# Tuning a nanobody against orotidine 5'-phosphate decarboxylase

The target is a bacterial orotidine 5'-phosphate decarboxylase: MLDPRDRLIVGLDLPARAAAEELVANLGDAVGIYKIGMQLTFSGGFGLVRDLTDAGKSVFLDMKLLDIPNTVAGAVEAIAATGADFTTIHAYPQAMRAAVSARGDSGLKLLGVTVLTSLDDGDLSEAGYQGDLRDLVLRRAEQAAEIGMDGLICSPKEVAAIRAAVGDALELITPGIRPAGSDAGDQKRAATPSTAIRDGADRVVVARPITRAENPRAVAEAIVEEIGTAA

The starting nanobody, numbered sequentially along its chain, is: QVQLQESGGGLVQAGGSLRLSCAASGRTSDTIPMGWFRQAPGTEREFVAAIFVNGDIQYYADSVKGRFTISIDKAKNTVYLQMNSLKPEDTAVYYCAALVVEDGGELVSYWGQGTQVTVSS

A model of the two together, with the target as the first chain:
Amino acid sequence: MLDPRDRLIVGLDLPARAAAEELVANLGDAVGIYKIGMQLTFSGGFGLVRDLTDAGKSVFLDMKLLDIPNTVAGAVEAIAATGADFTTIHAYPQAMRAAVSARGDSGLKLLGVTVLTSLDDGDLSEAGYQGDLRDLVLRRAEQAAEIGMDGLICSPKEVAAIRAAVGDALELITPGIRPAGSDAGDQKRAATPSTAIRDGADRVVVARPITRAENPRAVAEAIVEEIGTAA
Amino acid sequence: QVQLQESGGGLVQAGGSLRLSCAASGRTSDTIPMGWFRQAPGTEREFVAAIFVNGDIQYYADSVKGRFTISIDKAKNTVYLQMNSLKPEDTAVYYCAALVVEDGGELVSYWGQGTQVTVSS
Repeated sequence: MLDPRDRLIVGLDLPARAAAEELVANLGDAVGIYKIGMQLTFSGGFGLVRDLTDAGKSVFLDMKLLDIPNTVAGAVEAIAATGADFTTIHAYPQAMRAAVSARGDSGLKLLGVTVLTSLDDGDLSEAGYQGDLRDLVLRRAEQAAEIGMDGLICSPKEVAAIRAAVGDALELITPGIRPAGSDAGDQKRAATPSTAIRDGADRVVVARPITRAENPRAVAEAIVEEIGTAA
Repeated sequence: QVQLQESGGGLVQAGGSLRLSCAASGRTSDTIPMGWFRQAPGTEREFVAAIFVNGDIQYYADSVKGRFTISIDKAKNTVYLQMNSLKPEDTAVYYCAALVVEDGGELVSYWGQGTQVTVSS
């Protein structure tokens, strides 16, 4: 059972390494897990990965790997060597098998990315339609569990179905989460930390609501408290 | 070990189009993604787009989605950025970047020298 603090991942969707380092210092011990995306990875994010892990933080390096098996394997080995705790692989069996084999004993957790996590809200909302795409996502989730992946990235709208399909075999991590407590009515439809956890997510990723807040630490602490009460 | 050379920048009116090219040379066989960044005067270098060479998976910054398209010609080791519906705020030096797995398992980023794009109102 995860401590509420370990259920929050802060996405460093920031233009520069210096800005990311400043935010991490500001958040201090309120946040233990950070996601580094494509922008910071290209900007020398492996150095940032090592600095964060040396400071006792866990790092989710969001690489979204999809390539031929040897290239996936080489990337996974390089990522594991940085000390990162998680990385992402597109949930195609060939790529997932290569990643699991290359990960070896490193402790790096491998997260699958399914087709629904790449769709925007408009596509999912418009349809109410869940035919072939939903079946594909569930099939990929089952394949990830069989192959030995550690988890999946799941949108708020799919997490309950995936949990039902895979049980406890995979960690489910849900991006696109916004905290409760806006005065505006437009947030009543937003996925919140507590709804994601109740629907079966193990962890949530929050980026802009924290990175752009006037007081990022206070927002992060409030989110952790919300997660703790949702259990 | 990897050299990147950008080209195709220039002056264009708002609403116009440009196509940037990034030719990669050297040891490119272990390149994972390639991408484009830009930097306007007085700002930090910011992500624009990236592409995984063998998977043809593309990522875009929100500010350019729907207007820019990244692509690759694997035979020429050249990545392209097609920029449509250009706005004055797209004015910047555009840099090509590549992530490469080096001998010994290090993942290293390589950068070009940049090409200027200027969008006049």

All structures and binding outcomes here are computed predictions, not assay results.

## Step 1: L99F

The replacement is L99F, in CDR3, and the predicted outcome is a loss of affinity. The binder's Leu99 rests against target Phe42, whereas the variant cannot be placed reliably on the target. Both side chains are hydrophobic, so the trouble may be the size and flat shape of the ring. The starting sequence remains the working design.

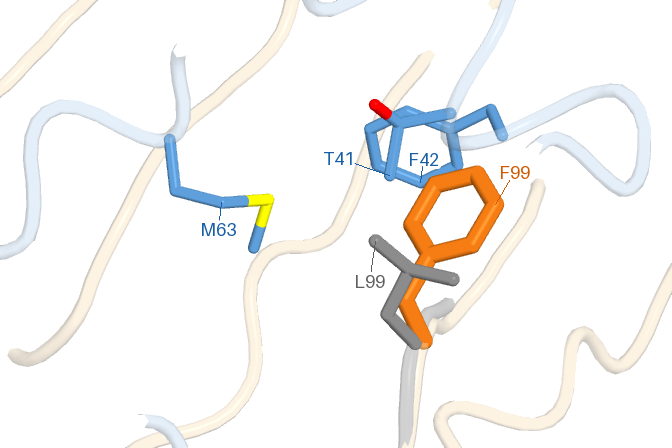
L99F is overlaid on the earlier pose, with the old side chain in gray, the new one in orange, and target Thr41, Phe42 and Met63 in blue. Each close-up shows one of several predicted models, with close polar atoms joined by dashes; the text goes by what most predictions agree on, which may be fewer bonds.

## Step 2: M34G and G55K

The variant with M34G in CDR1 and G55K in CDR2 shows much poorer predicted binding. The binder's Met34 only grazes target Phe42, and its Gly55 only grazes target Leu66, yet no convincing complex forms without them. Such light contacts explain little. Removing methionine might hollow out the nanobody's core, or losing glycine might strain a turn, but the two effects cannot be separated. Neither replacement is kept.

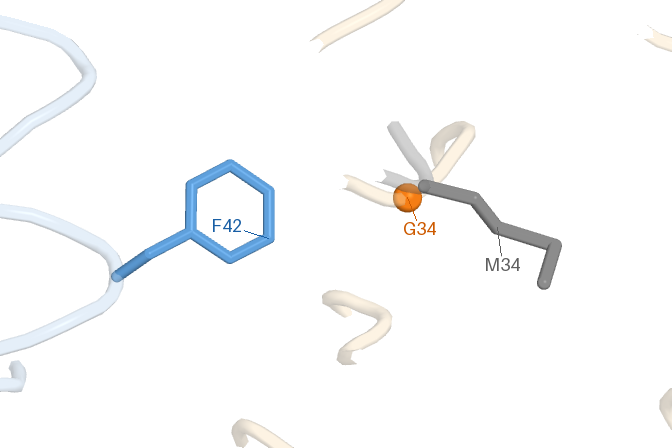
M34G is shown beside target Phe42.

## Step 3: E106Q

In a word, the prediction for E106Q is neutral. Glu106 in CDR3 forms a salt bridge with target Arg50, while the uncharged glutamine merely brushes that arginine. The bridge apparently adds little, as is common when water competes for charged groups. The working design keeps Glu106.

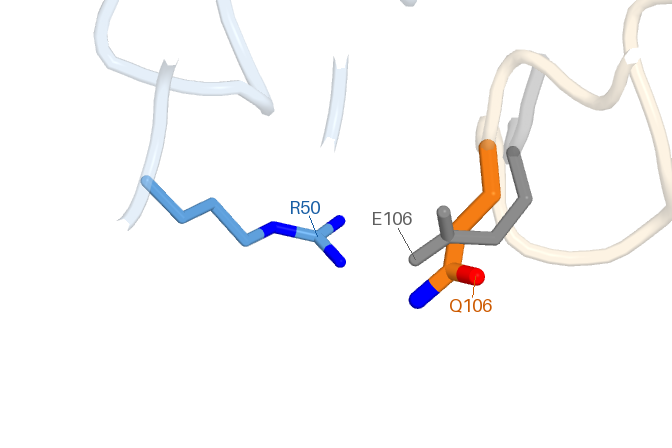
E106Q is shown with target Arg50.

## Step 4: V101L

Following V101L, the target is expected to be bound better than by the working design. Val101 in CDR3 lies against Gly74 on a target helix, and leucine also reaches the neighbouring Ala75. These small residues leave the helix surface open, and the longer side chain plausibly covers more of it. Framework Glu44 gains a contact with target Pro15 as well. V101L is carried forward.

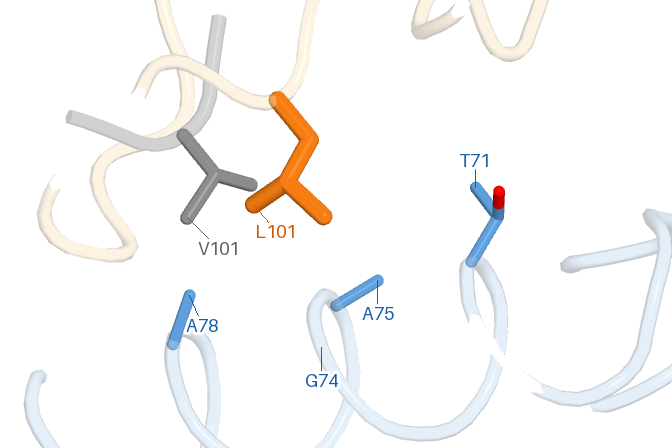
V101L is shown with target Thr71, Gly74, Ala75 and Ala78.

## Step 5: A97I

Modelled binding by the A97I variant trails far behind that of the working design. Alanine and isoleucine at this CDR3 position both touch target Phe42, but contacts disappear elsewhere: binder Glu44, Leu99 and Leu101 part from target Pro15, Met63 and Ala75, respectively. The added bulk may wedge the two surfaces apart. Ala97 stays.

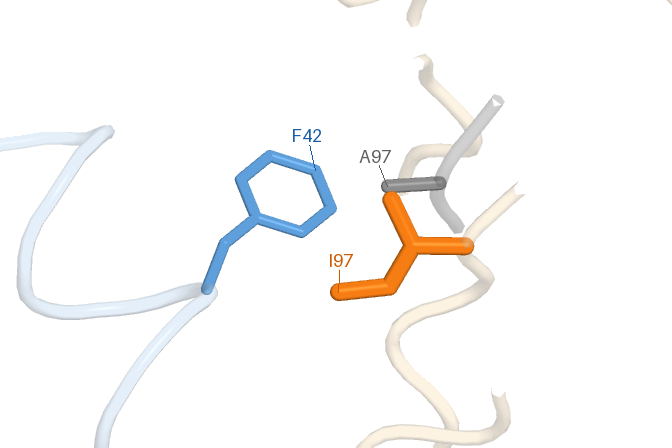
A97I is shown next to target Phe42.

## Step 6: Y59M and A97T

As a result of Y59M and A97T, predicted affinity decreases sharply. Tyr59 in CDR2 lies against target Met38 and Lys64 and hydrogen-bonds to target His90, while the binder's Ala97 meets target Phe42. The variant has no dependable bound structure. Methionine lacks tyrosine's ring and hydroxyl, and threonine adds a branch where space seems tight, so either could be responsible. Both are dropped.

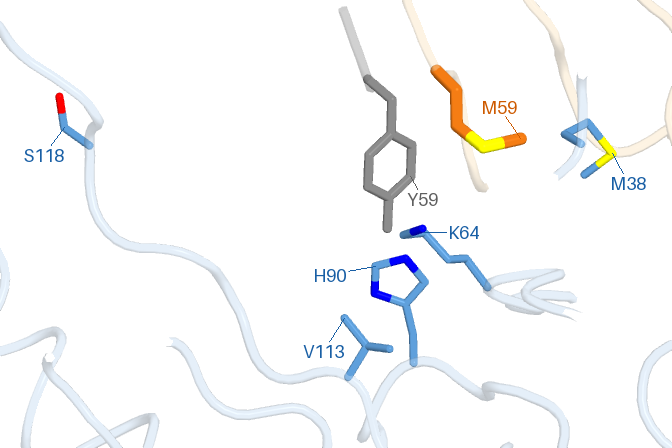
Y59M is shown among target Met38, Lys64, His90, Val113 and Ser118.

## Step 7: L101H

For L101H, the predicted outcome is a large loss of affinity. The binder's Leu101 covers target Gly74 and Ala75, and with histidine the model no longer settles on a clear arrangement. A polar, rigid ring probably suits this patch poorly, since neither target residue offers a side chain for hydrogen bonding. Leu101 is retained.

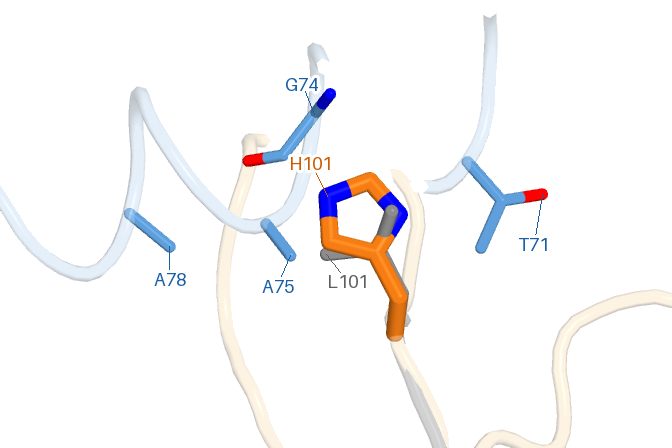
L101H is shown beside target Thr71, Gly74, Ala75 and Ala78.

## Step 8: I32R

The I32R variant shows essentially unchanged predicted binding. Ile32 in CDR1 contacts target Leu65 and Thr71, whereas arginine lies against target Asp67 and forms a salt bridge with it.

The rest of the interface shifts too. Binder Glu106 pairs with target Arg50, and binder Leu101 trades target Gly74 for Phe46 and Ala78. Meanwhile, binder Phe52 and Leu99 lose touch with target Leu65 and Met63, respectively. Gains and losses seem to cancel, and the working design keeps Ile32.

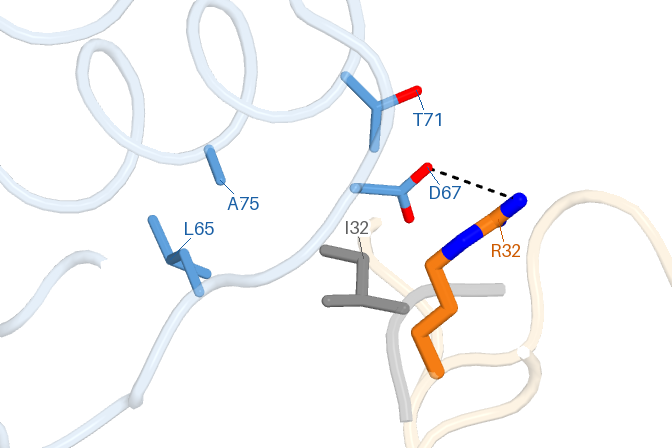
I32R is shown with target Leu65, Asp67, Thr71 and Ala75.

## Step 9: L101Y

Put briefly, the prediction for L101Y is much worse. Leucine's fit over target Gly74 and Ala75 gives way to a complex too uncertain to interpret. Together with the histidine result, this suggests that the helix face accepts a medium aliphatic side chain more readily than a ring bearing polar atoms. Leu101 stays.

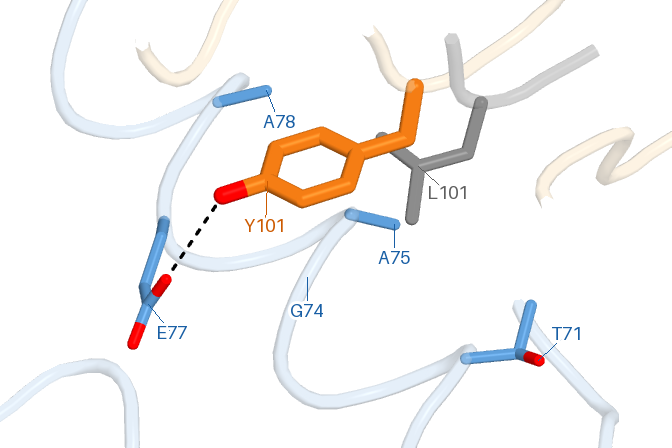
L101Y is shown near target Gly74, Ala75, Glu77 and Ala78.

## Step 10: L107T

After L107T, the target is expected to be held far more weakly than by the working design. Leu107 in CDR3 nestles against target Phe46 and Ala78, both in helices, and the threonine variant finds no trustworthy placement. A shorter, more polar side chain probably cannot span this hydrophobic gap. The replacement is discarded.

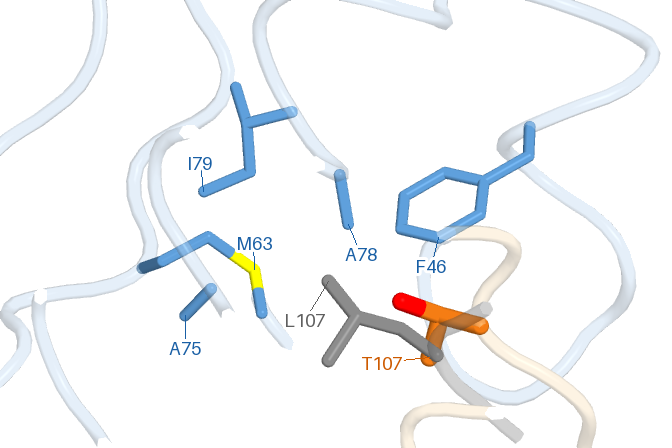
L107T is shown among target Phe46, Met63, Ala75, Ala78 and Ile79.

## Step 11: P33W and L101V

Computed binding by the variant with P33W and L101V falls far short of the working design's. Pro33 in CDR1 touches target Phe42. Tryptophan keeps that contact, reaches target Met38 and hydrogen-bonds to the backbone of target Met63, but the binder's Phe52 loses its own contact with Met38. Valine undoes step 4, leaving target Gly74 and scarcely reaching Ala75.

New contacts at one position evidently need not improve the whole interface, although the loss cannot be assigned to either replacement alone. Neither is adopted.

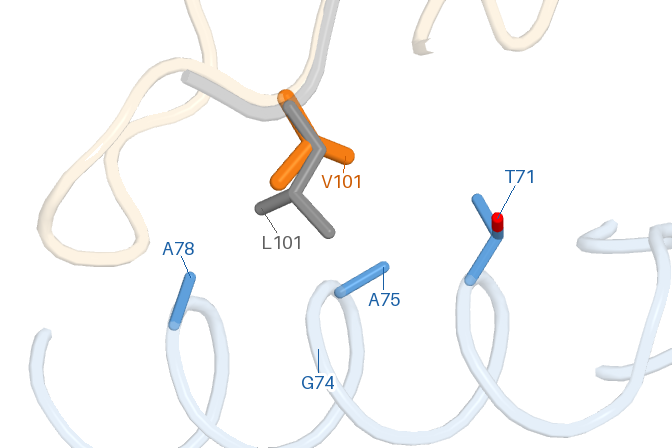
L101V is shown with target Thr71, Gly74, Ala75 and Ala78.

## Step 12: G55M and A97W

With G55M and A97W, predicted affinity drops steeply. Beforehand, binder Gly55 skims target Leu66 and binder Ala97 sits against target Phe42; afterwards, no reliable complex emerges. Crowding by tryptophan would fit the A97I result, but the loss of glycine's flexibility may also matter. The working design is unchanged.

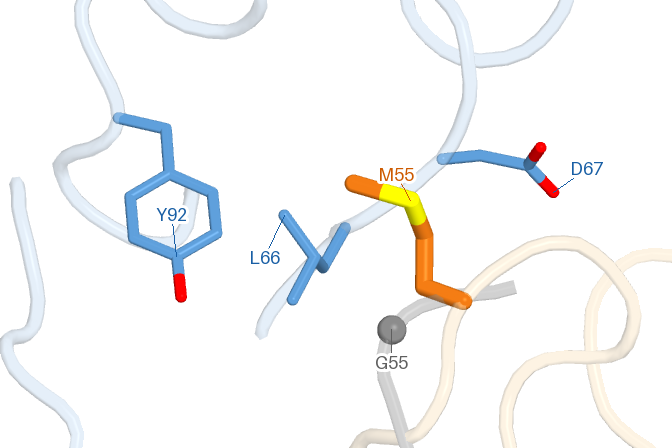
G55M is shown near target Leu66, Asp67 and Tyr92.

## Step 13: L99I

For L99I, the predicted outcome is a large gain of affinity. The binder's Leu99 contacts target Phe42, Phe46 and Met63, and isoleucine keeps both phenylalanines while exchanging Met63 for Thr41. Elsewhere, binder Tyr59 gains target Ser118 and binder Leu101 loses target Ala75.

Leucine and isoleucine are the same size, so branching closer to the backbone presumably gives a better fit, though the contacts alone hardly explain so large an effect. L99I joins the working design.

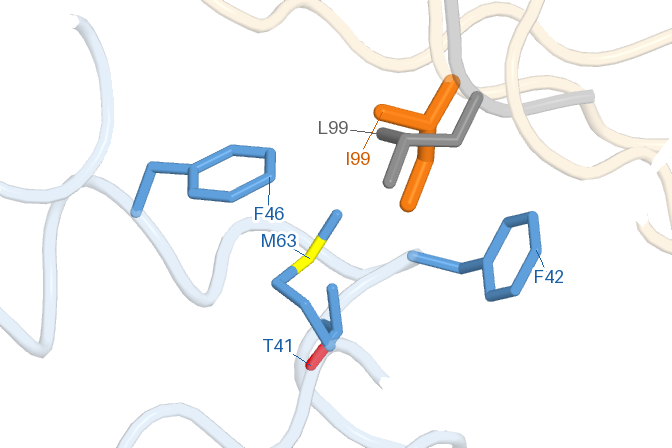
L99I is shown with target Thr41, Phe42, Phe46 and Met63.

## Step 14: F52Y and I57F

The variant with F52Y and I57F, both in CDR2, shows better predicted binding. Like Phe52, Tyr52 contacts target Met38, Lys64 and Leu66. It gives up target Leu65 but adds hydrogen bonds to the target backbone at Met63 and Lys64. Ile57 touches target Leu66 and His90, whereas Phe57 leaves Leu66 and spreads across His90, Val115, Ser118 and Leu119.

The added hydroxyl, the broader ring or both may account for the gain. Both replacements are carried forward.

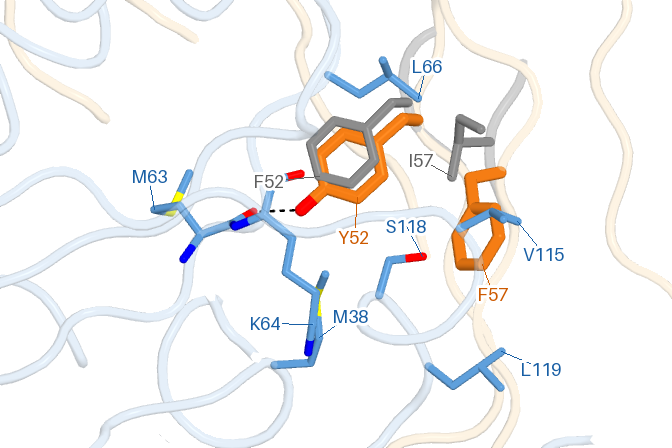
F52Y and I57F are shown with target Met38, Met63, Lys64, Leu66, Val115, Ser118 and Leu119.

## The resulting design

The best design overall carries F52Y, I57F, L99I and V101L. Its interface is modelled with confidence, and it is predicted to bind far better than the starting nanobody.

Its sequence is: QVQLQESGGGLVQAGGSLRLSCAASGRTSDTIPMGWFRQAPGTEREFVAAIYVNGDFQYYADSVKGRFTISIDKAKNTVYLQMNSLKPEDTAVYYCAAIVLEDGGELVSYWGQGTQVTVSS

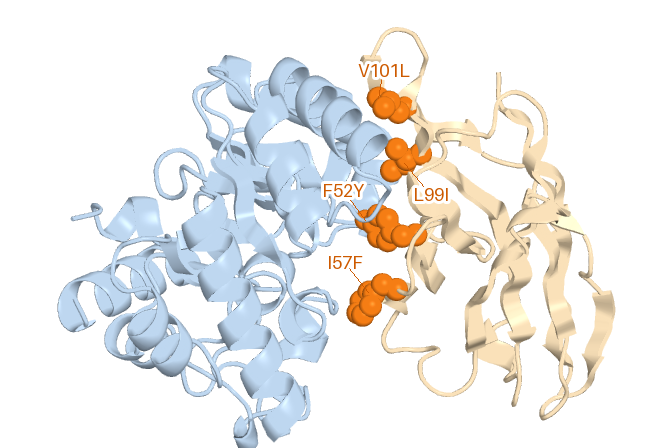
The whole complex shows the target in pale blue and the binder in pale orange, with the F52Y, I57F, L99I and V101L side chains as orange spheres.

## What this target wants from a binder

The predictions favor closely fitted hydrophobic side chains around target Phe42, Phe46 and the helix bearing Gly74 and Ala78. In the binder's CDR3, that means a small alanine at 97, isoleucine at 99, and leucines at 101 and 107. Binder Pro33, Phe37 and Trp111 also surround target Phe42, though none is tested alone.

In CDR2, the predictions favor aromatic side chains across the target surface that includes Lys64, His90 and Ser118. Tyr52 and Phe57 are supported as a pair, and Tyr59 supplies both a ring and a hydrogen bond. Removing a salt bridge at binder position 106 or adding one at 32 makes little predicted difference.

The changes to avoid in the binder are extra bulk at 97, aromatic rings at 99 or 101, and a short polar side chain at 107. Keeping Pro33, Met34, Gly55 and Tyr59 is also prudent, although that evidence comes only from paired replacements.